The starting design is an antibody Fv modelled against a ribosomal protein L7Ae/L30e/S12e/Gadd45 domain-containing protein from the Terrabacteria group, sitting across a largely helical, lysine-rich face. Structures and changes in binding all come from prediction, and nothing here is measured.

Target: MNRNKVLGDLGLARRANKLILGEIAAWELMKKGKAILAFLASDAGKNTSKRLVDKSTTYQVRLIRDFTAVELEQAVGLANIKVIALADAQFAQLLIQAIDE

Starting Fv: VH: QVQLVQSGAEVKKPGSSVKVSCKASGYTSYVQLWNWVRQAPGQGLEWMGEILLELDEIYYNEKFKAKATITADKSTSTAYMELSSLRSEDTAVYYCARMFEDDEDYFNYWGQGTTVTVSS VL: DIQMTQSPSSLSASVGDRVTITCRASQDEEDELNWYQQKPGKAPKLLIYYASNLASGVPSRFSGSGSGTDFTFTISSLQPEDIATYFCQQDHGSYKTFGGGTKVEIK

Backbone model:
């Protein structure tokens, strides 16, 4: 995994308005079959973590847990971000390439 | 503190239309998911549909797809539901509702309801 | 279409009684079932989310359990302020469906 490239690509996707932010929106995206990839802060609370792991499993969405809340927040320029999802195929592929390096 | 304030009660004739509004105030999140629910007199709750503003996507209960049109205005944090070709069976209280989360819990906020009465 | 069968449709109980309400789904809902309370003339209020999680500020006498197709809502000790209609609601997939409701009254 190229961590700096993943965080940089998240910042790019944010500026392009291609990030879905927050657990509830991410979950609705998963239910609609539109979520390609999701991020869960590695230090998210126990309840948030359980809910997101369970939903990503149910809806077969790849879940990335390798980044802290602070790392995600700094990458996207917003406070209090625990969950990020992507529905855009191009940005999801860009991120997956960085994740799989 | 989040509040959802709906437009006032409406009395309509059969065949007309009505547009119910739901304005969010207080907390503004990066998530704007809105649900519409109806309750006919003495009846249970029926989910009508939702709008997810971040995707500009609207999902309807098939029962209401020809009756209701759900829209929203991001700049005013206001969701709308228009009911067309009103019939007496459309007499109900119409609620908007919104979920949000904090670090550990979910919260569910409902508007006060808008009574729509359809009578001759 | 998902069918939610809620039982009973009404019940009467005394203060302090244990009250149990059930919902059965026509298909597997996992744990994606919520419970709402609606007092007369008021909007519904979320009590339980994801089958068993207590919503913020909700008294601990309320609880939920179950998964798949069979779900149970319990009031461990009925209080006068618990007079209301209770609804389950499935939230699995794109559709949301409410149960028919259970009216709870005091004897």

I use H: and L: for the heavy and light chains, each numbered sequentially, and no prefix for the target. CDR-H1 and CDR-H2 cover I20, L21, A25 and L29, while CDR-H3 lies over E23 and I24 and reaches K82. The light chain meets W27, R51, K55 and Y59. Acidic residues from both chains pair with target lysines. Each design is compared with the parent sequence, meaning the best one so far.

With H:Y106W and H:F107L, predicted binding rises. In CDR-H3, the tryptophan keeps the tyrosine's hydrogen bond to E23 and its contact with I24, but trades R51 for W27. Nearby, H:E104 gains hydrogen bonds to T48 and the G45 backbone. The larger ring plausibly suits this patch, though position 107, which makes no consistent contact, could help indirectly. Both mutations carry forward.

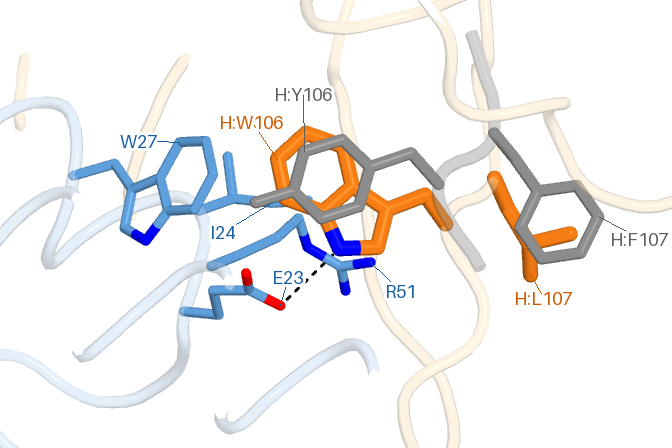
H:Y106W and H:F107L near E23, I24, W27 and R51, with old side chains gray, new ones orange and target residues blue. Throughout, dashed lines are the polar contacts of just the one model drawn; the discussion ignores those that don't recur across predictions.

For H:E101R with L:S94F, predicted affinity is far lower. H:E101 hydrogen-bonds to the backbone of E23 and I24, whereas L:S94 only grazes K31 and K32. The variant cannot be placed reliably. Arginine might look attractive beside E23, but it probably cannot replace a carboxylate that accepts backbone hydrogen bonds. The added bulk in CDR-L3 may also hurt.

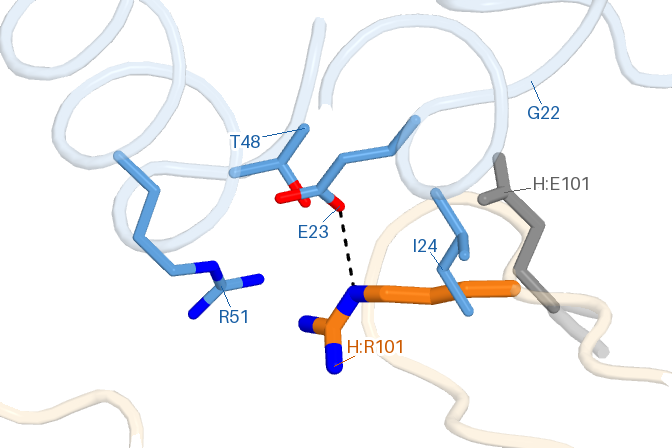
H:E101R beside G22, E23 and I24.

According to the model, L:D91K with L:S94W probably lowers affinity sharply. In the parent sequence, L:D91 sits near the like-charged E28 but makes a salt bridge and a backbone hydrogen bond with K31. Again there is no trustworthy placement. Lysine facing K31 could be repulsive, although this design also puts a large ring at L:S94.

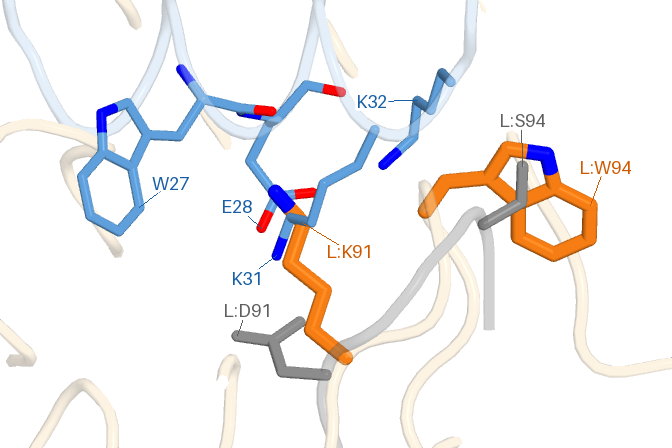
L:D91K and L:S94W, overlaid on the parent sequence's pose, near E28, K31 and K32.

The H:L33K, L:E30D variant is predicted to bind less tightly than the parent sequence. The CDR-H1 lysine keeps leucine's contact with E28 and adds a salt bridge, while the CDR-L1 aspartate turns a marginal contact into a salt bridge with K55. These gains don't explain the decline. One possibility is that stripping water from the charges costs more than pairing them returns.

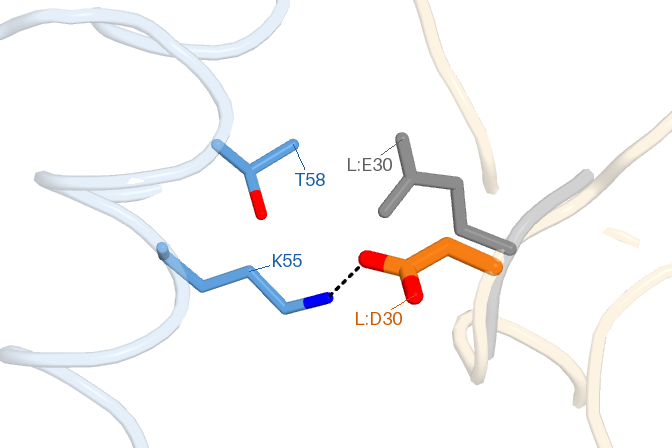
L:E30D beside K55 and T58.

H:D103W with H:W106M produces looser modelled binding. Position 103 exchanges its K82 salt bridge for packing against A69, N80 and K82. Methionine at 106 retains only I24, giving up E23 and W27, and H:E101 loses its hydrogen bond to the I24 backbone. The new packing seems a poor trade for those specific interactions.

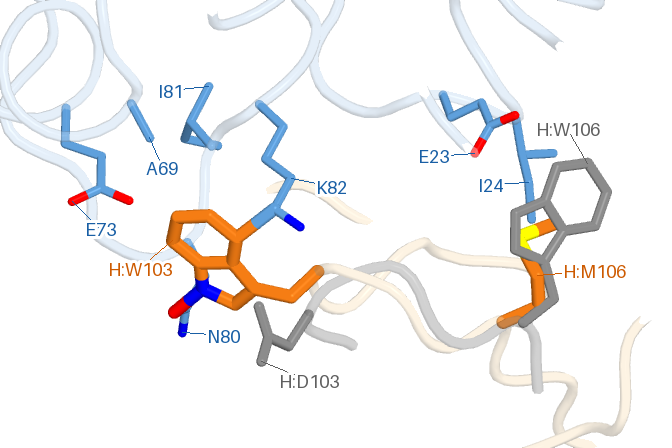
H:W106M and H:D103W with E23, I24, A69, N80 and K82.

H:E101F with H:W106L is probably a worse binder. Phenylalanine lies against E23, I24 and R51 but cannot make glutamate's backbone hydrogen bonds. Leucine, like methionine before it, reaches only I24, and H:E104 loses its K82 salt bridge. Hydrophobic surface alone appears insufficient for this part of CDR-H3.

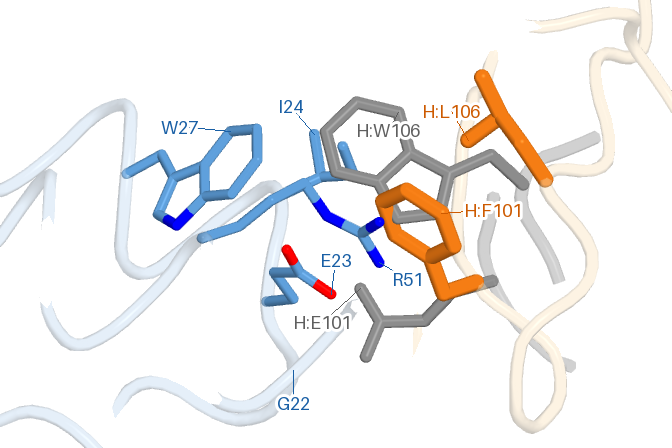
H:E101F and H:W106L near E23, I24, W27 and R51.

Predicted binding goes up with H:E54Q and L:D31H. The CDR-H2 glutamate hardly engages the target, but glutamine nestles against I20 and hydrogen-bonds to the L21 backbone. A neutral amide plausibly suits this nonpolar stretch better than a charge. In CDR-L1, histidine gives up the K55 salt bridge and merely skims K50 and D54, while L:Y50 gains a hydrogen bond to D54. The credit can't be divided, and both mutations join the parent sequence.

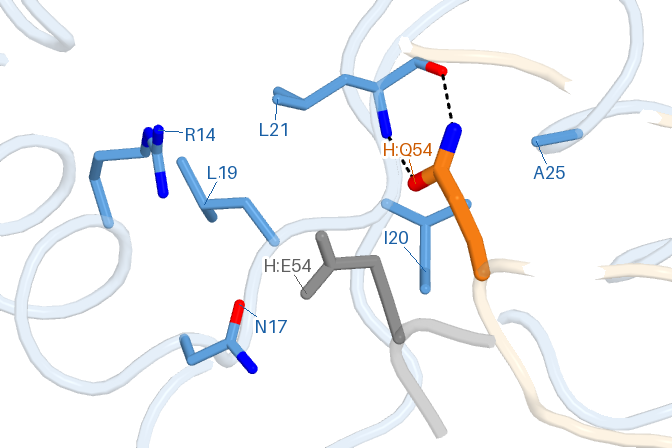
H:E54Q beside L19, I20 and L21.

With H:M99L and L:S94E, predicted affinity is similar. Leucine takes over methionine's contact with I24 in CDR-H3, a conservative hydrophobic exchange. The glutamate stays as peripheral to K32 as the serine, forming no salt bridge. Neither mutation is kept.

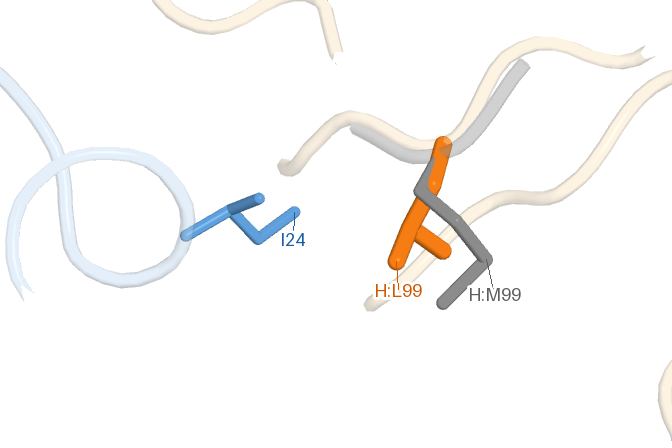
H:M99L beside I24.

The model suggests that H:Y59Q with H:E104R greatly weakens binding. H:E104 normally hydrogen-bonds to T48 and the G45 backbone and forms a salt bridge with K82. Arginine loses all of that, and the neighbouring H:D103 salt bridge to K82 goes too. In CDR-H2, glutamine gives up most of the tyrosine's contact with K32. I suspect the charge reversal most, since it brings a positive group toward a lysine.

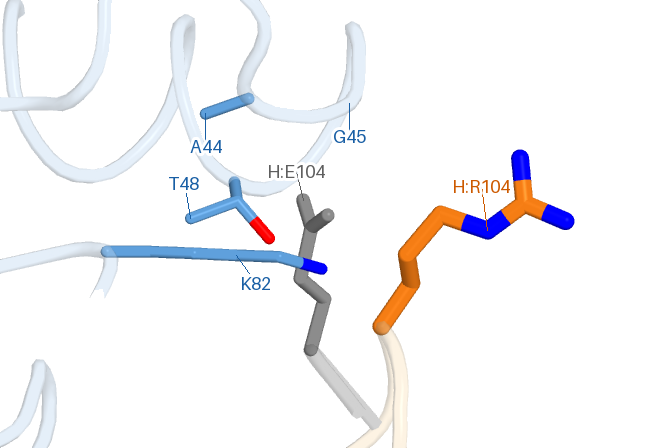
H:E104R with A44, G45, T48 and K82.

The complex carrying H:F100E and L:Y50K is expected to be less tight. Position 100 only brushes I24 before and after. In CDR-L2, lysine keeps the W27 contact but loses tyrosine's contact with R51 and its hydrogen bond to D54. A flexible, positive side chain probably fits poorly beside R51, though the new CDR-H3 charge may contribute.

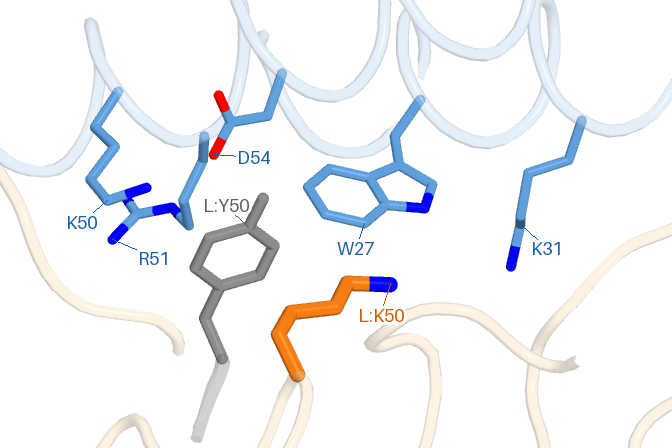
L:Y50K among W27, R51 and D54.

H:L52F with L:Y50F gives about equivalent predicted binding. The CDR-H2 phenylalanine extends leucine's A25 contact to E28, L29 and K32. The light-chain phenylalanine loses the D54 hydrogen bond but stays against W27 and R51. This suggests the ring matters more than the hydroxyl at L:Y50, unless the extra heavy-chain packing masks a loss. The parent sequence stays.

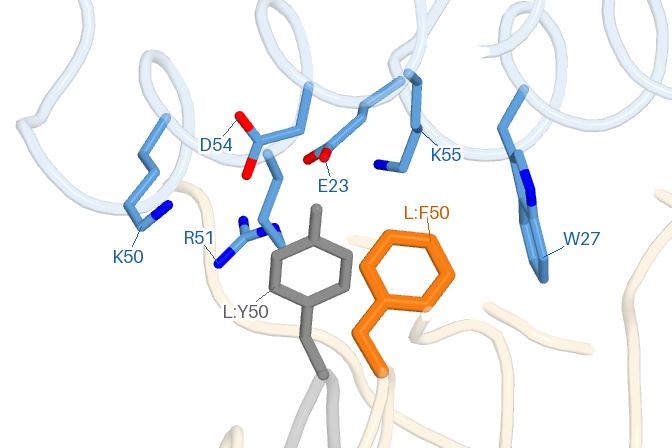
L:Y50F among W27, R51, D54 and K55.

H:E104D with L:N53I is probably a neutral change. The shorter acid no longer reaches K82, but keeps a hydrogen bond to T48 and finds the backbone of N47 and T48. In CDR-L2, isoleucine loses asparagine's hydrogen bond to R51. Either acid seems able to engage the polar groups around T48, and neither mutation is adopted.

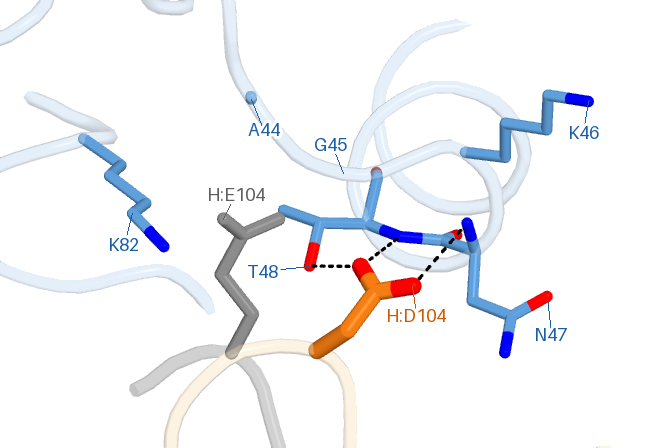
H:E104D near G45, N47, T48 and K82.

Given H:E57K and H:E101Y, predicted binding drops steeply. The parent sequence has a salt bridge from H:E57 to K34 and backbone hydrogen bonds from H:E101 to E23 and I24. With both acids gone, the model finds no dependable arrangement. Repulsion from K34 is plausible, and the result also fits the earlier designs lacking H:E101.

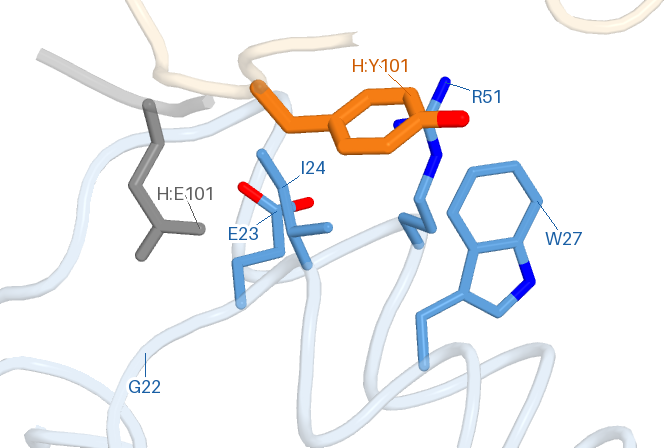
H:E101Y near G22, E23 and I24.

For H:Y59S with L:E32D, modelled affinity is about the same. Serine leaves K32 largely uncovered. The shorter CDR-L1 acid keeps its K55 salt bridge but loses W27 and K31, and L:D91 loses both its K31 salt bridge and its closeness to E28. These contacts appear dispensable, unless the two mutations offset each other. The parent sequence is unchanged.

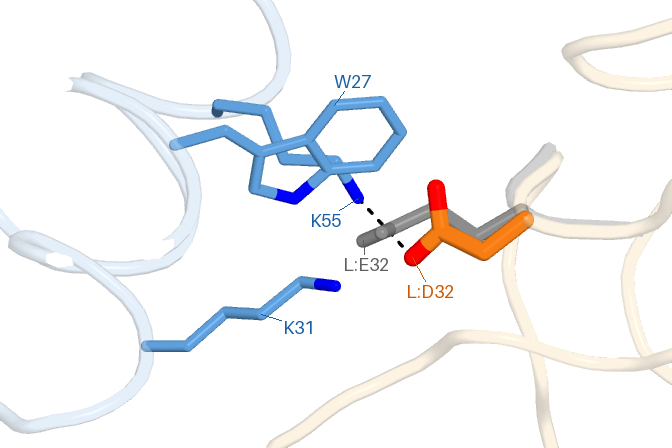
L:E32D with W27, K31 and K55.

H:Y30G with L:Y50H probably lowers affinity a great deal, per the model. Glycine removes the CDR-H1 ring that rests against L21 and I81, and may loosen the loop. Histidine still meets W27 but loses R51 and D54, so its smaller, more polar ring seems an incomplete substitute. Either mutation could account for the fall.

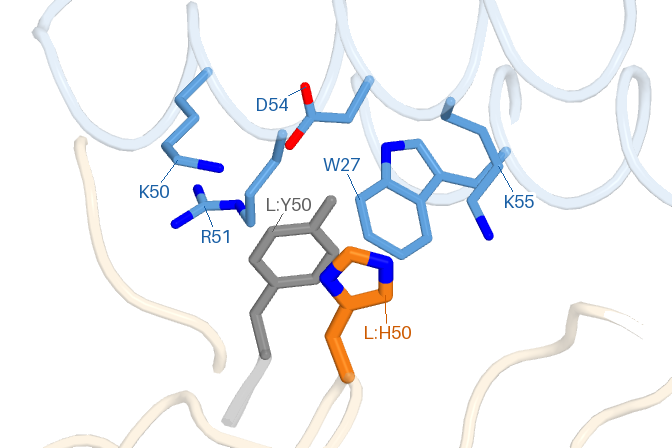
L:Y50H among W27, R51 and D54.

The L:E32D, L:K96Y variant is predicted to bind more tightly. The aspartate keeps W27 and the K55 salt bridge but lets go of K31. In CDR-L3, tyrosine replaces lysine's salt bridge to E28 with a hydrogen bond, and L:H92 gains a backbone hydrogen bond to Y59. E28 is flanked by K31 and K32, so a neutral partner may satisfy it without repelling them. The earlier neutral design containing L:E32D points toward L:K96Y as the cause, without isolating it. Both carry forward.

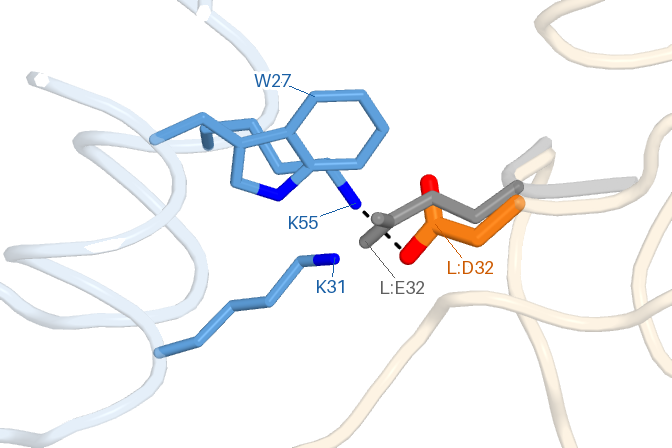
L:E32D beside W27, K31 and K55.

H:Q32D with H:M99L yields equivalent modelled binding. Position 32 in CDR-H1 has no lasting target contact as either residue, and leucine again stands in for methionine against I24. That spot seems to accept either hydrophobic side chain. Neither mutation is retained.

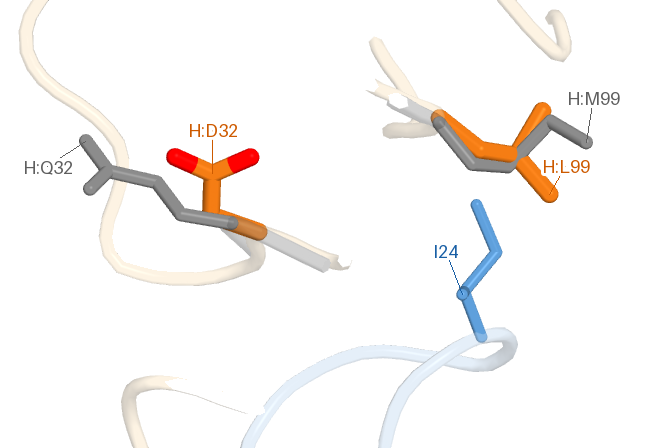
H:M99L and H:Q32D, with target residue I24.

H:Y30K with L:Y50S probably makes a worse binder. Lysine preserves the hydrogen bond to the A79 backbone but loses tyrosine's packing against L78 and I81. Serine gives up W27 and D54 and scarcely reaches R51. Both tyrosines likely supply useful surface, though their contributions can't be separated here.

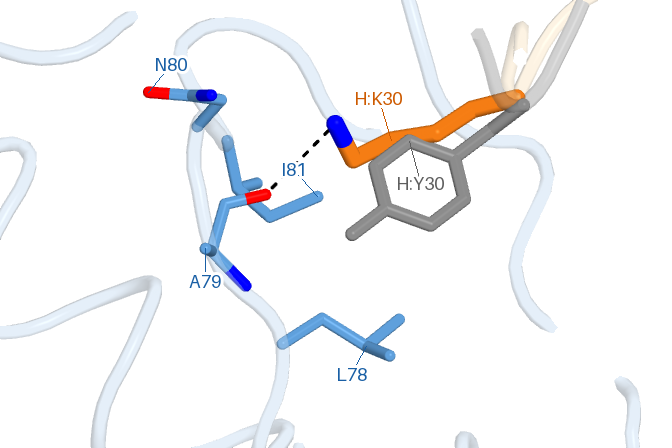
H:Y30K near L78, A79 and I81.

The best design overall carries H:E54Q, H:Y106W, H:F107L, L:D31H, L:E32D and L:K96Y. It has a confidently modelled interface and is predicted to bind far better than the start.

Final Fv: VH: QVQLVQSGAEVKKPGSSVKVSCKASGYTSYVQLWNWVRQAPGQGLEWMGEILLQLDEIYYNEKFKAKATITADKSTSTAYMELSSLRSEDTAVYYCARMFEDDEDWLNYWGQGTTVTVSS VL: DIQMTQSPSSLSASVGDRVTITCRASQDEEHDLNWYQQKPGKAPKLLIYYASNLASGVPSRFSGSGSGTDFTFTISSLQPEDIATYFCQQDHGSYYTFGGGTKVEIK

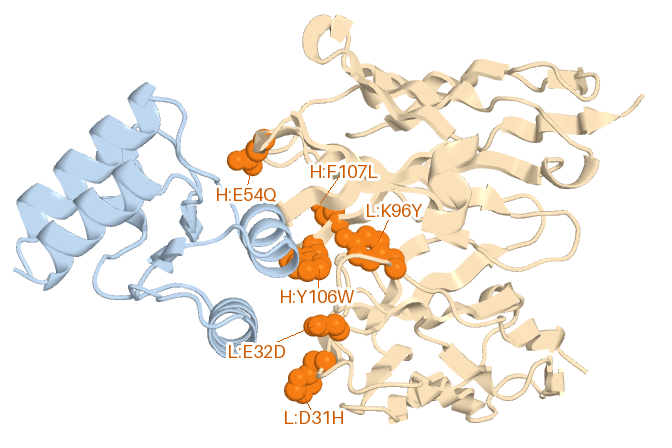
The whole final complex, with the target pale blue, the binder pale orange and side chains that differ from the start as orange spheres.

For this target, the predictions favor acids that have specific partners: H:E101 at the E23 and I24 backbone, glutamate or aspartate at heavy position 104 near T48, H:D103 at K82 and light position 32 at K55. They favor aromatic surface from H:W106 over E23, I24 and W27, from H:Y30 against L78 and I81, and from tyrosine or phenylalanine at light position 50 against W27 and R51. Neutral hydrogen-bonding groups appear to suit the L21 backbone (H:Q54) and E28 (L:Y96), while methionine or leucine serves at heavy position 99.

The predictions argue against turning H:E57, H:E101, H:E104 or L:D91 into basic residues, putting large rings at H:E101 or L:S94, or replacing the key aromatics with small or flexible side chains. They also give no reason to add salt bridges for their own sake. Since every design changes a pair of residues, these preferences are inferences, firmest where several designs agree.